# Nanobody substitutions against a Muribaculaceae anti-sigma factor antagonist

Target, an anti-sigma factor antagonist from Muribaculaceae: MNVYLTQTGNHFDVAVSGNVDTQTAPEFINAVEPLRVLKNGSICIDCQRMEYISSTGLRAFVILLKTAKANNTTLIIKNLVPTVKELFDITGFSHIFSIE

Starting nanobody: DVQLVESGGGLVQPGGSLRLSCAASGRPLSTYFTGWFRQAPGKAREFVVAIETGGSTYDAVSLEGRFTISRDNAKNTVYLQINSLRPEDTAVYYCASRRPGSVVLVNSPDEYDYWGQGTLVTVSS

Co-folded model of the target and the binder:
Amino acid sequence: MNVYLTQTGNHFDVAVSGNVDTQTAPEFINAVEPLRVLKNGSICIDCQRMEYISSTGLRAFVILLKTAKANNTTLIIKNLVPTVKELFDITGFSHIFSIE
Amino acid sequence: DVQLVESGGGLVQPGGSLRLSCAASGRPLSTYFTGWFRQAPGKAREFVVAIETGGSTYDAVSLEGRFTISRDNAKNTVYLQINSLRPEDTAVYYCASRRPGSVVLVNSPDEYDYWGQGTLVTVSS
């Protein structure tokens, strides 16, 4: 799993690749720590290369969403691959995330 | 360890195009995270564009897609294509690389361990 961050002012573009699962979710949480403290900003997570996400991985995304909302920071998820998009739909997370 | 040498800089007119080269020795750049930075006189180094080991690219949004990175593994060389040149693009352009990691702040110079000496691009007015 890789997390590549590009910061432009109060905006972060995040590229996630590989698998976000029980083994890698702690690493993902640590990688996005700068985002969890971002106030009055914006975050765009590009999931084009994220091939798999587990329930632990989904929880990590929810934690990021909750902290972003508390900090008045917008969060957009884009380019979910079909299998992962289906997981977001089945779990109901498509209703709580802004997905493009 | 990898050694980087930039070339291809020079004097160009506004609206023109230029391709810079970053030739590497010591290690294959295909196994490194490689980027281009630039530094105008009196300014901090600025991120331009990067390419990761798998070939995905990351560019500075403020540069509006005018800068394209590519890698030729056979020549162990990374290129920077600069289009629609403007006078504000005048700078020393640096190639930089780092070993791959699971987390990289792509546009931070502090993330990169190996640097070339730079090549000067001057856009005339």
């Amino acid at each position: 799993m890789n997390v590549y961050l590009t910061q432009t002012g109060n905006h972060f573009d995040v590229a996630v690749s590989g698998n976000v699962d029980t083994q890698t979710a702690p690493e993902f949480i640590n990688a996005v720590e700068p985002l969890r403290v971002l106030k009055n900003g914006s975050i765009c997570i590009d999931c084009q290369r994220m091939e798999y996400i587990s329930s632990t991985g989904l929880r990590a995304f929810v934690i990021l969403l909750k902290t972003a909302k508390a900090n008045n920071t917008t969060l957009i998820i884009k380019n979910l691959v079909p299998t992962v998009k289906e997981l977001f739909d089945i779990t109901g997370f498509s209703h709580i995330f802004s997905i493009e | 360890d990898v050694q980087l040498v930039e070339s291809g800089g020079g004097l160009v007119q506004p609206g023109g195009s230029l391709r810079l080269s970053c030739a590497a020795s010591g290690r294959p750049l295909s196994t490194y995270f490689t980027g281009w930075f630039r530094q105008a006189p009196g300014k901090a180094r600025e991120f331009v564009v990067a390419i990761e080991t798998g070939g995905s690219t990351y560019d500075a949004v403020s540069l509006e897609g005018r800068f394209t990175i590519s890698r030729d593994n056979a020549k162990n060389t990374v290129y920077l294509q600069i289009n629609s040149l403007r006078p504000e693009d005048t700078a020393v352009y640096y190639c930089a690389s780092r070993r791959p990691g699971s987390v990289v702040l792509v546009n931070s110079p502090d993330e990169y361990d190996y640097w070339g000496q730079g090549t000067l691009v001057t856009v005339s007015s």

The site centred on a target strand running from Asn2 to Gln7. The nanobody's CDR3 lay along it, forming backbone hydrogen bonds with target Val3 and Leu5, while side chains from all three CDRs gathered around target Tyr4. Target Glu27 and Ala31, both helical, and Arg49, in a loop, flanked the strand.

The structures and binding effects described here were computed, not measured. Residues are numbered sequentially along each chain rather than by an antibody scheme.

## Step 1: V106H

V106H was predicted to impair binding severely. Binder Val106 had rested against target Tyr4 and Leu5 and made a backbone bond with Leu5. With histidine, no reliable complex emerged, perhaps because a larger, polar ring suited this spot less than compact, strand-favoring valine.

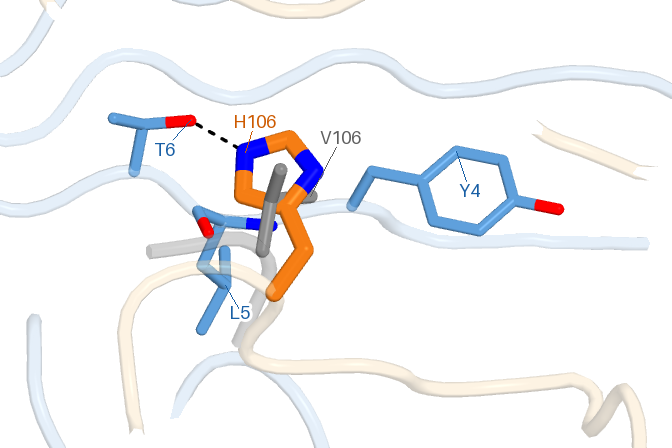
V106H, with the old side chain gray, the new one orange, and target Tyr4, Leu5 and Thr6 blue. Dashes in these pictures mark polar contacts in a single prediction; the text follows the consensus of the predictions, so the two can differ.

## Step 2: S56Q/V104A/V106F

S56Q/V104A/V106F gave a large predicted loss. Binder Ser56 had hydrogen-bonded to target Arg49, and both valines had touched target Tyr4. The variant could not be placed with confidence; shrinking one valine while enlarging the other may have spoiled the fit.

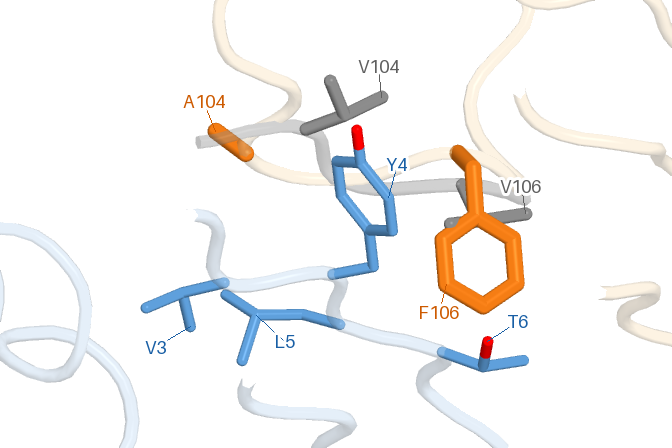
V104A/V106F overlaid on the earlier pose, beside target Val3 to Thr6.

## Step 3: S56T/Y58A/V106L

Predicted binding fell sharply with S56T/Y58A/V106L, and the binding mode became uncertain. Alanine removed the binder Tyr58 ring that had leaned on target Tyr4, though either accompanying substitution could also have been responsible.

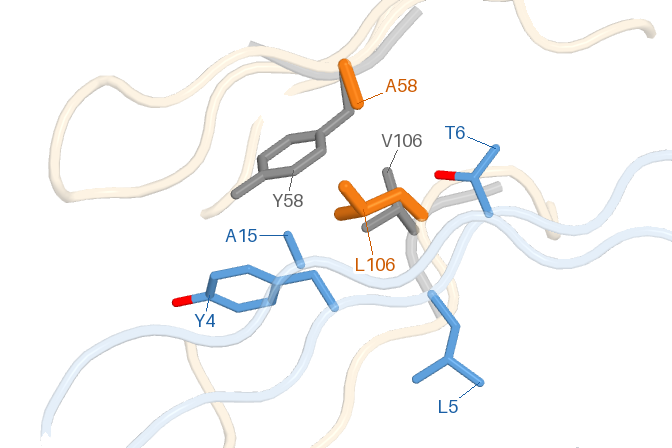
Y58A/V106L near target Tyr4, Leu5, Thr6 and Ala15.

## Step 4: Y58V/V104L/V106W

Y58V/V104L/V106W was predicted to impair binding greatly. All three binder positions had contacted target Tyr4, and reshaping them together left no convincing complex. Tryptophan was plausibly too bulky for the space valine had occupied.

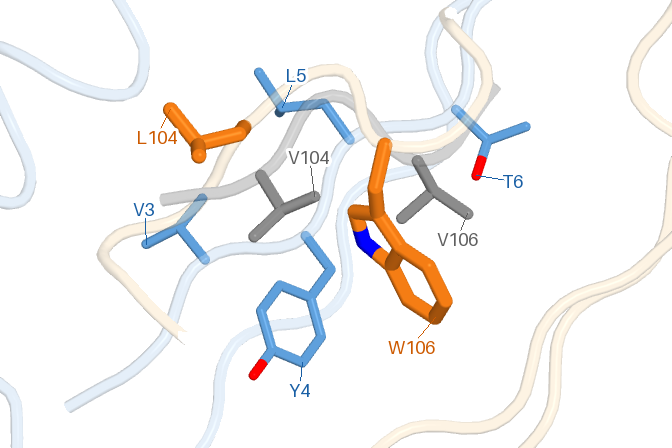
V104L/V106W superimposed on the earlier pose, with target Val3 to Thr6.

## Step 5: V104I/L105I

V104I/L105I left predicted binding essentially unchanged and was not kept. Binder Ile104, β-branched and nonpolar like valine, preserved the backbone bonds to target Val3 and Leu5 and the contact with Tyr4. Binder Ile105 only grazed target Leu5, and binder Val106 stopped packing against it, apparently at little net cost.

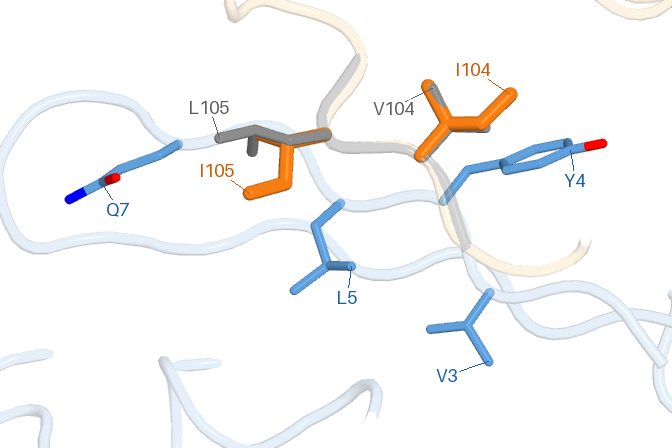
V104I/L105I beside target Val3, Tyr4, Leu5 and Gln7.

## Step 6: E52A

E52A was predicted to be neutral, so the starting design stayed. Alanine still touched target Tyr4, suggesting that the carboxylate was dispensable at this stage. Elsewhere, binder Ser56 gained packing against target Arg49, while binder Asn107 lost its packing against target Gln7.

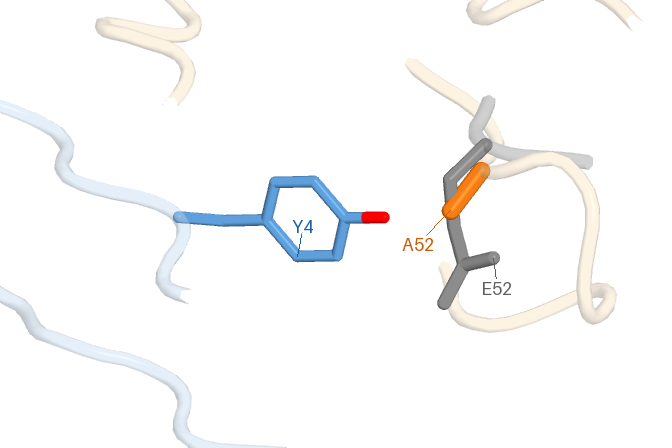
E52A next to target Tyr4.

## Step 7: N107R

A large predicted loss followed N107R. Binder Asn107 had nestled against target Thr6 and Gln7 and hydrogen-bonded to the Gln7 backbone. Arginine yielded no dependable placement, possibly because a long, charged side chain could not reproduce that close polar fit.

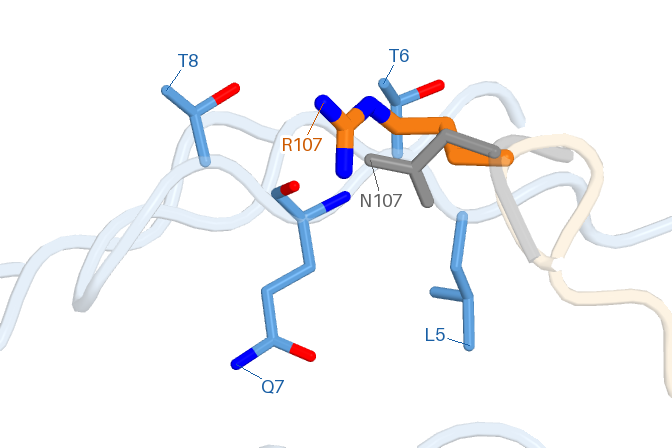
N107R laid over the earlier pose, with target Leu5 to Thr8.

## Step 8: G101Q/V104S/N107V

G101Q/V104S/N107V was predicted to impair binding badly, leaving the interface unresolved. Binder Gly101 had only brushed target Asn2 and Tyr4. The other substitutions offered likelier explanations: serine reduced the nonpolar surface facing target Tyr4, and valine removed the amide beside target Gln7.

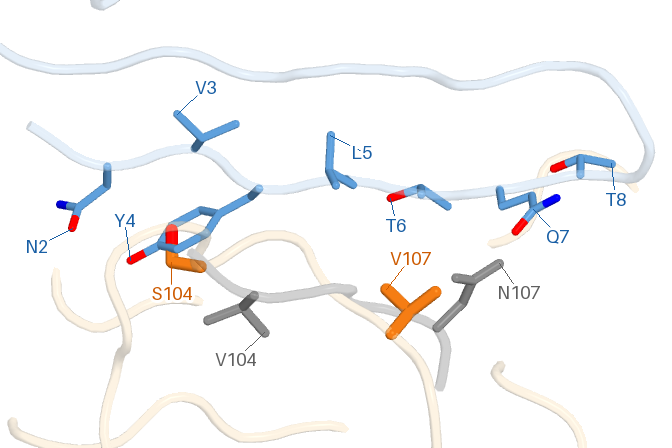
V104S/N107V overlaid on the earlier pose, along target Asn2 to Thr8.

## Step 9: G101L/S102F/L105P

G101L/S102F/L105P brought a steep predicted loss and no credible complex. Binder Ser102 had hydrogen-bonded to target Glu27, and binder Leu105 had rested on target Leu5. Proline may have distorted the paired CDR3 strand, but its effect was not isolated.

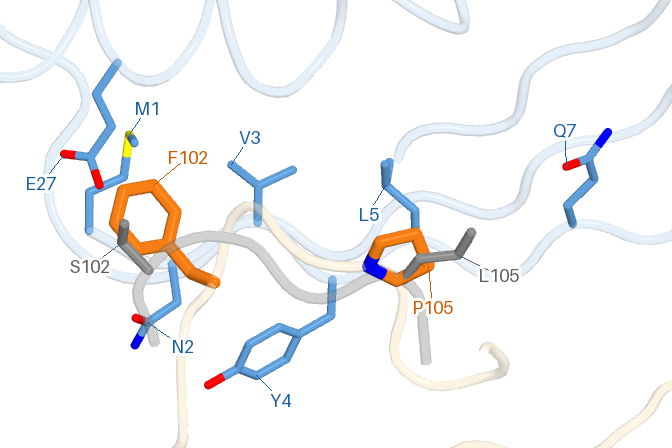
S102F/L105P placed on the earlier pose, near target Val3, Leu5 and Glu27.

## Step 10: V104T

V104T was predicted to impair binding. Threonine kept both backbone bonds and the contact with target Tyr4, but binder Ser102 lost its bond to target Glu27, and binder Val106 its packing against target Leu5. Since threonine resembles valine in shape, added polarity was a plausible cause.

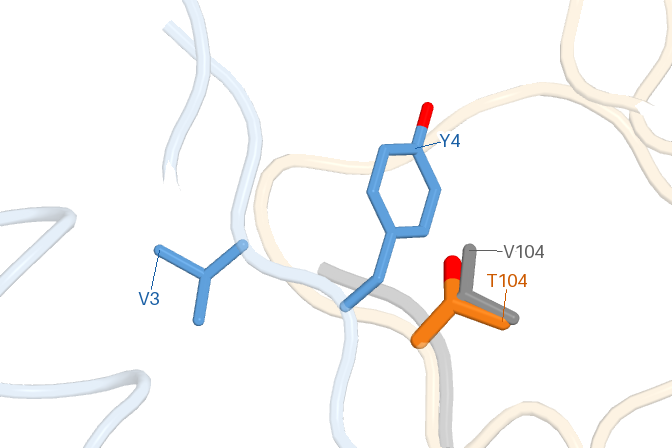
V104T beside target Val3 and Tyr4.

## Step 11: L105F/N107D

With L105F/N107D, predicted binding dropped greatly and no trustworthy arrangement remained. Phenylalanine may have crowded target Leu5, or aspartate, lacking asparagine's side-chain hydrogen-bond donor, may have lost the link to the target Gln7 backbone.

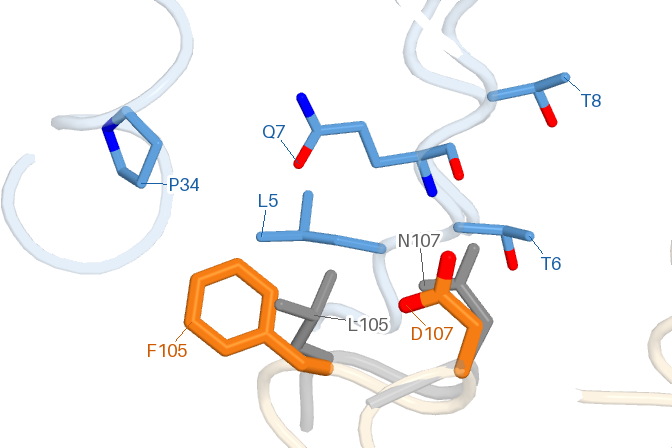
L105F/N107D superimposed on the earlier pose, near target Leu5, Gln7 and Pro34.

## Step 12: S56Y/S102I

S56Y/S102I was predicted to improve binding and became the best design so far. Binder Tyr56 replaced serine's hydrogen bond to target Arg49 with one to target Asp46, and lay against Gln48 and Arg49. Binder Ile102 retained the backbone bond to target Val3 and packed against Glu27 instead of hydrogen-bonding to it. Binder Gly101 also gained a backbone bond to target Asn2. Either larger side chain could have helped by covering more surface.

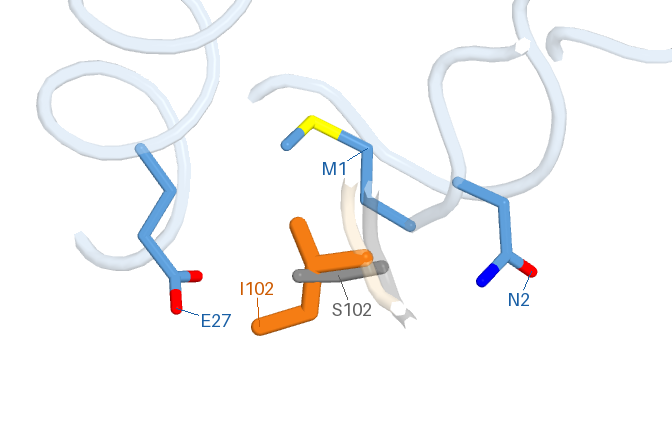
S102I with target Met1, Asn2 and Glu27.

## Step 13: P100M/V103W/V104H

P100M/V103W/V104H produced a predicted loss. Binder Met100 contacted target Tyr4 more fully than proline had, and binder Trp103 reached target Val3 and Leu5 as well as Ala31. However, binder His104 lacked the backbone bond to target Val3, which may have outweighed the extra packing.

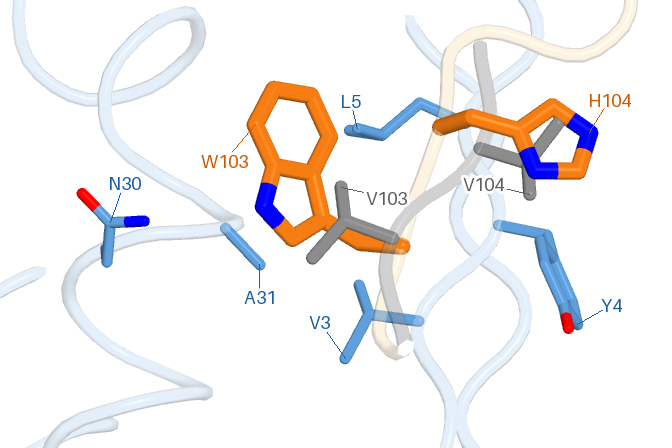
V103W/V104H among target Val3, Tyr4, Leu5, Asn30 and Ala31.

## Step 14: I102D

I102D was predicted to impair binding severely. The backbone bond to target Val3 survived, but a carboxylate now sat close to target Glu27, where isoleucine had packed. Repulsion between the negative charges was the likely cause.

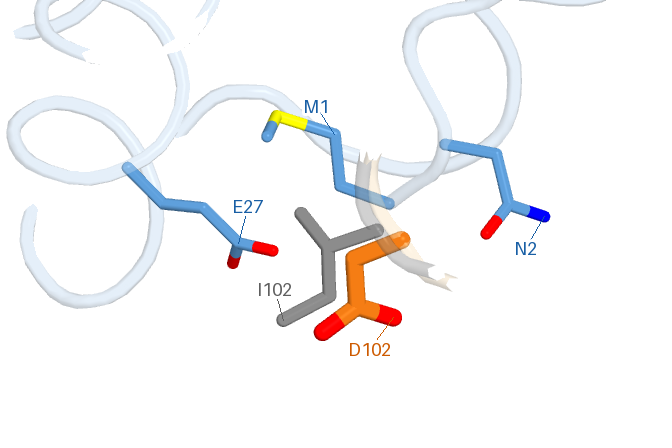
I102D near target Met1, Asn2 and Glu27.

## Step 15: E52L/P100I/G101D

E52L/P100I/G101D caused a large predicted loss, with no reliable binding mode. In the best design so far, binder Glu52 formed a salt bridge with target Arg49, which leucine could not supply. Replacing the neighboring proline and glycine may also have reshaped CDR3 near target Asn2.

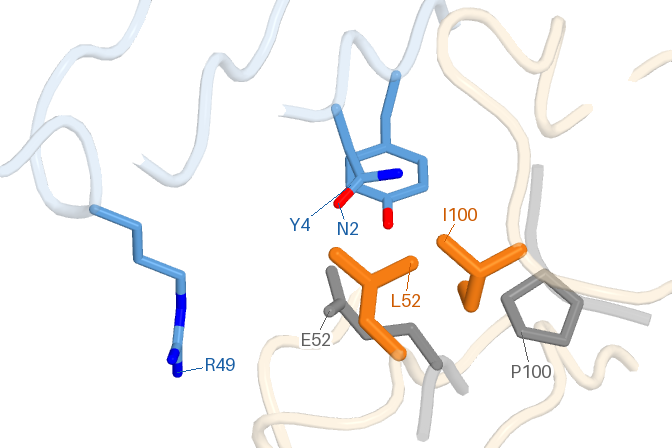
E52L/P100I with target Asn2, Tyr4 and Arg49.

## Step 16: Y58W

Y58W gave a predicted gain and was carried forward. Tryptophan kept tyrosine's contact with target Tyr4 but not that with Ala15. Packing shifted along CDR3: binder Val103 gained target Leu5 and binder Leu105 gained Thr6, while binder Val106 and Asn107 lost packing against target Leu5 and Gln7, respectively. These exchanges did not clearly explain the gain.

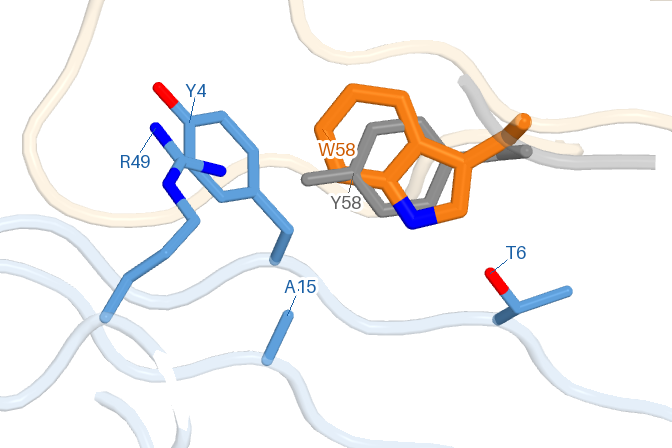
Y58W amid target Tyr4, Thr6, Ala15 and Arg49.

## Step 17: E52M/G101P

Predicted binding suffered heavily with E52M/G101P, and the complex became uncertain. Methionine could not maintain the salt bridge to target Arg49, while proline constrained a binder backbone that had bonded to target Asn2. Either could account for the result.

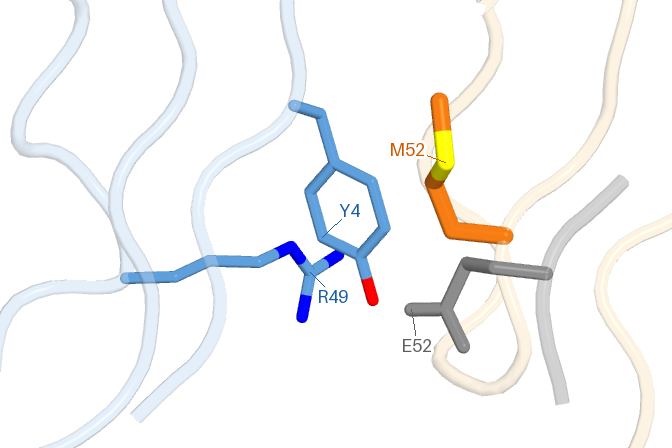
E52M beside target Tyr4 and Arg49.

## Step 18: G101S/I102Y/L105I

G101S/I102Y/L105I was predicted to improve binding, and all three substitutions were retained. Binder Tyr102 kept the backbone bond to target Val3 and extended its packing from target Glu27 to Asn30 and Ala31. Binder Ser101 preserved the bond to target Asn2, and binder Ile105 touched target Leu5 but no longer Thr6. The ring's wider coverage of the helix was a plausible source of the gain, though it was not tested alone.

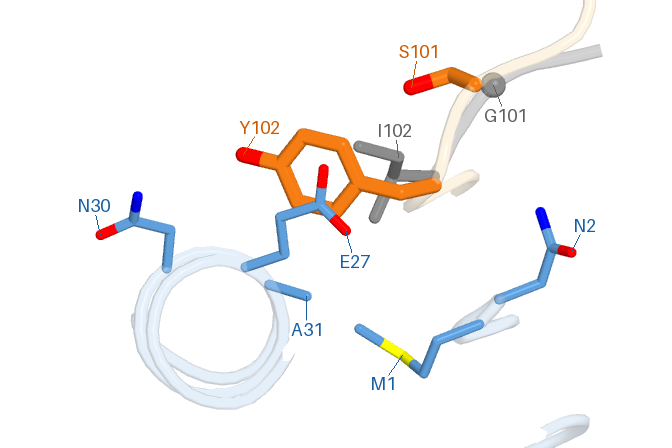
G101S/I102Y with target Asn2, Glu27, Asn30 and Ala31.

## Step 19: W58V/Y102T/V106Y

W58V/Y102T/V106Y led to a large predicted loss and could not be positioned reliably. It removed the binder rings facing target Tyr4 and the helix and enlarged binder position 106, so several causes were possible.

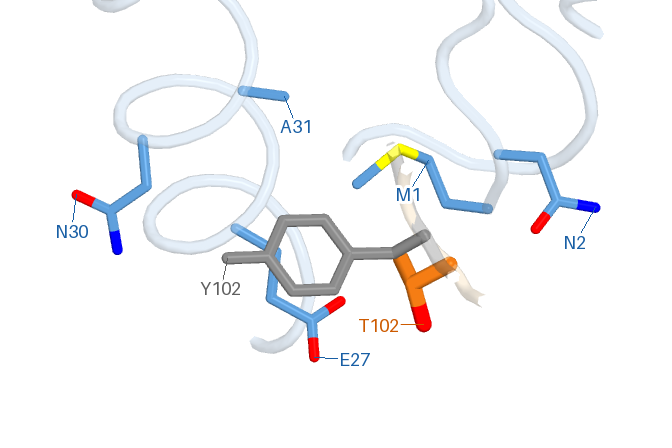
Y102T near target Glu27, Asn30 and Ala31.

## The final design and what the target favors

The best design came from step 18 and carried S56Y/Y58W/G101S/S102Y/L105I, with a confidently modelled interface and a large predicted gain over the start.

Final nanobody: DVQLVESGGGLVQPGGSLRLSCAASGRPLSTYFTGWFRQAPGKAREFVVAIETGGYTWDAVSLEGRFTISRDNAKNTVYLQINSLRPEDTAVYYCASRRPSYVVIVNSPDEYDYWGQGTLVTVSS

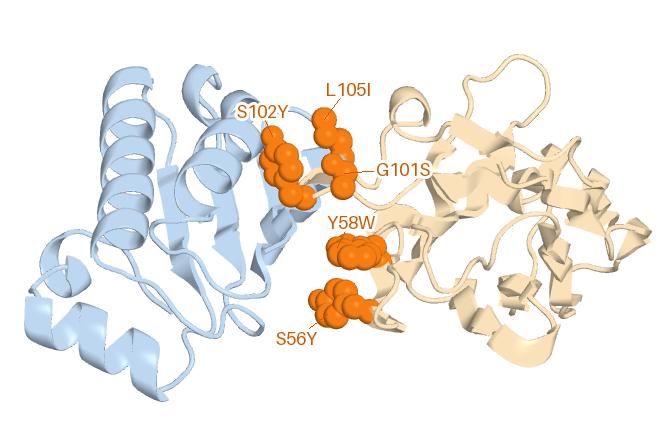
The final complex, with the target pale blue, the binder pale orange and the substituted side chains as orange spheres.

The predictions favored a CDR3 paired with the target strand through the backbones of binder positions 102, 104 and 106. Nonpolar, β-branched residues suited 104 and 106, leucine or isoleucine suited 105, and asparagine at 107 reached the target Gln7 backbone. Around that core, the favored designs carried aromatic side chains: binder Phe33 and Trp58 on target Tyr4, binder Tyr56 on target Arg49, and binder Tyr102 on the helix. Binder Glu52 ended up salt-bridged to target Arg49, although alanine had been tolerated there earlier.

The predictions argued against a negative charge at binder 102, polar residues at 104, and replacing Asn107 or Val106. Every variant that enlarged Val106 showed a large predicted loss, though only histidine was tried alone. Proline at 101 or 105 also looked risky, but appeared only alongside other substitutions.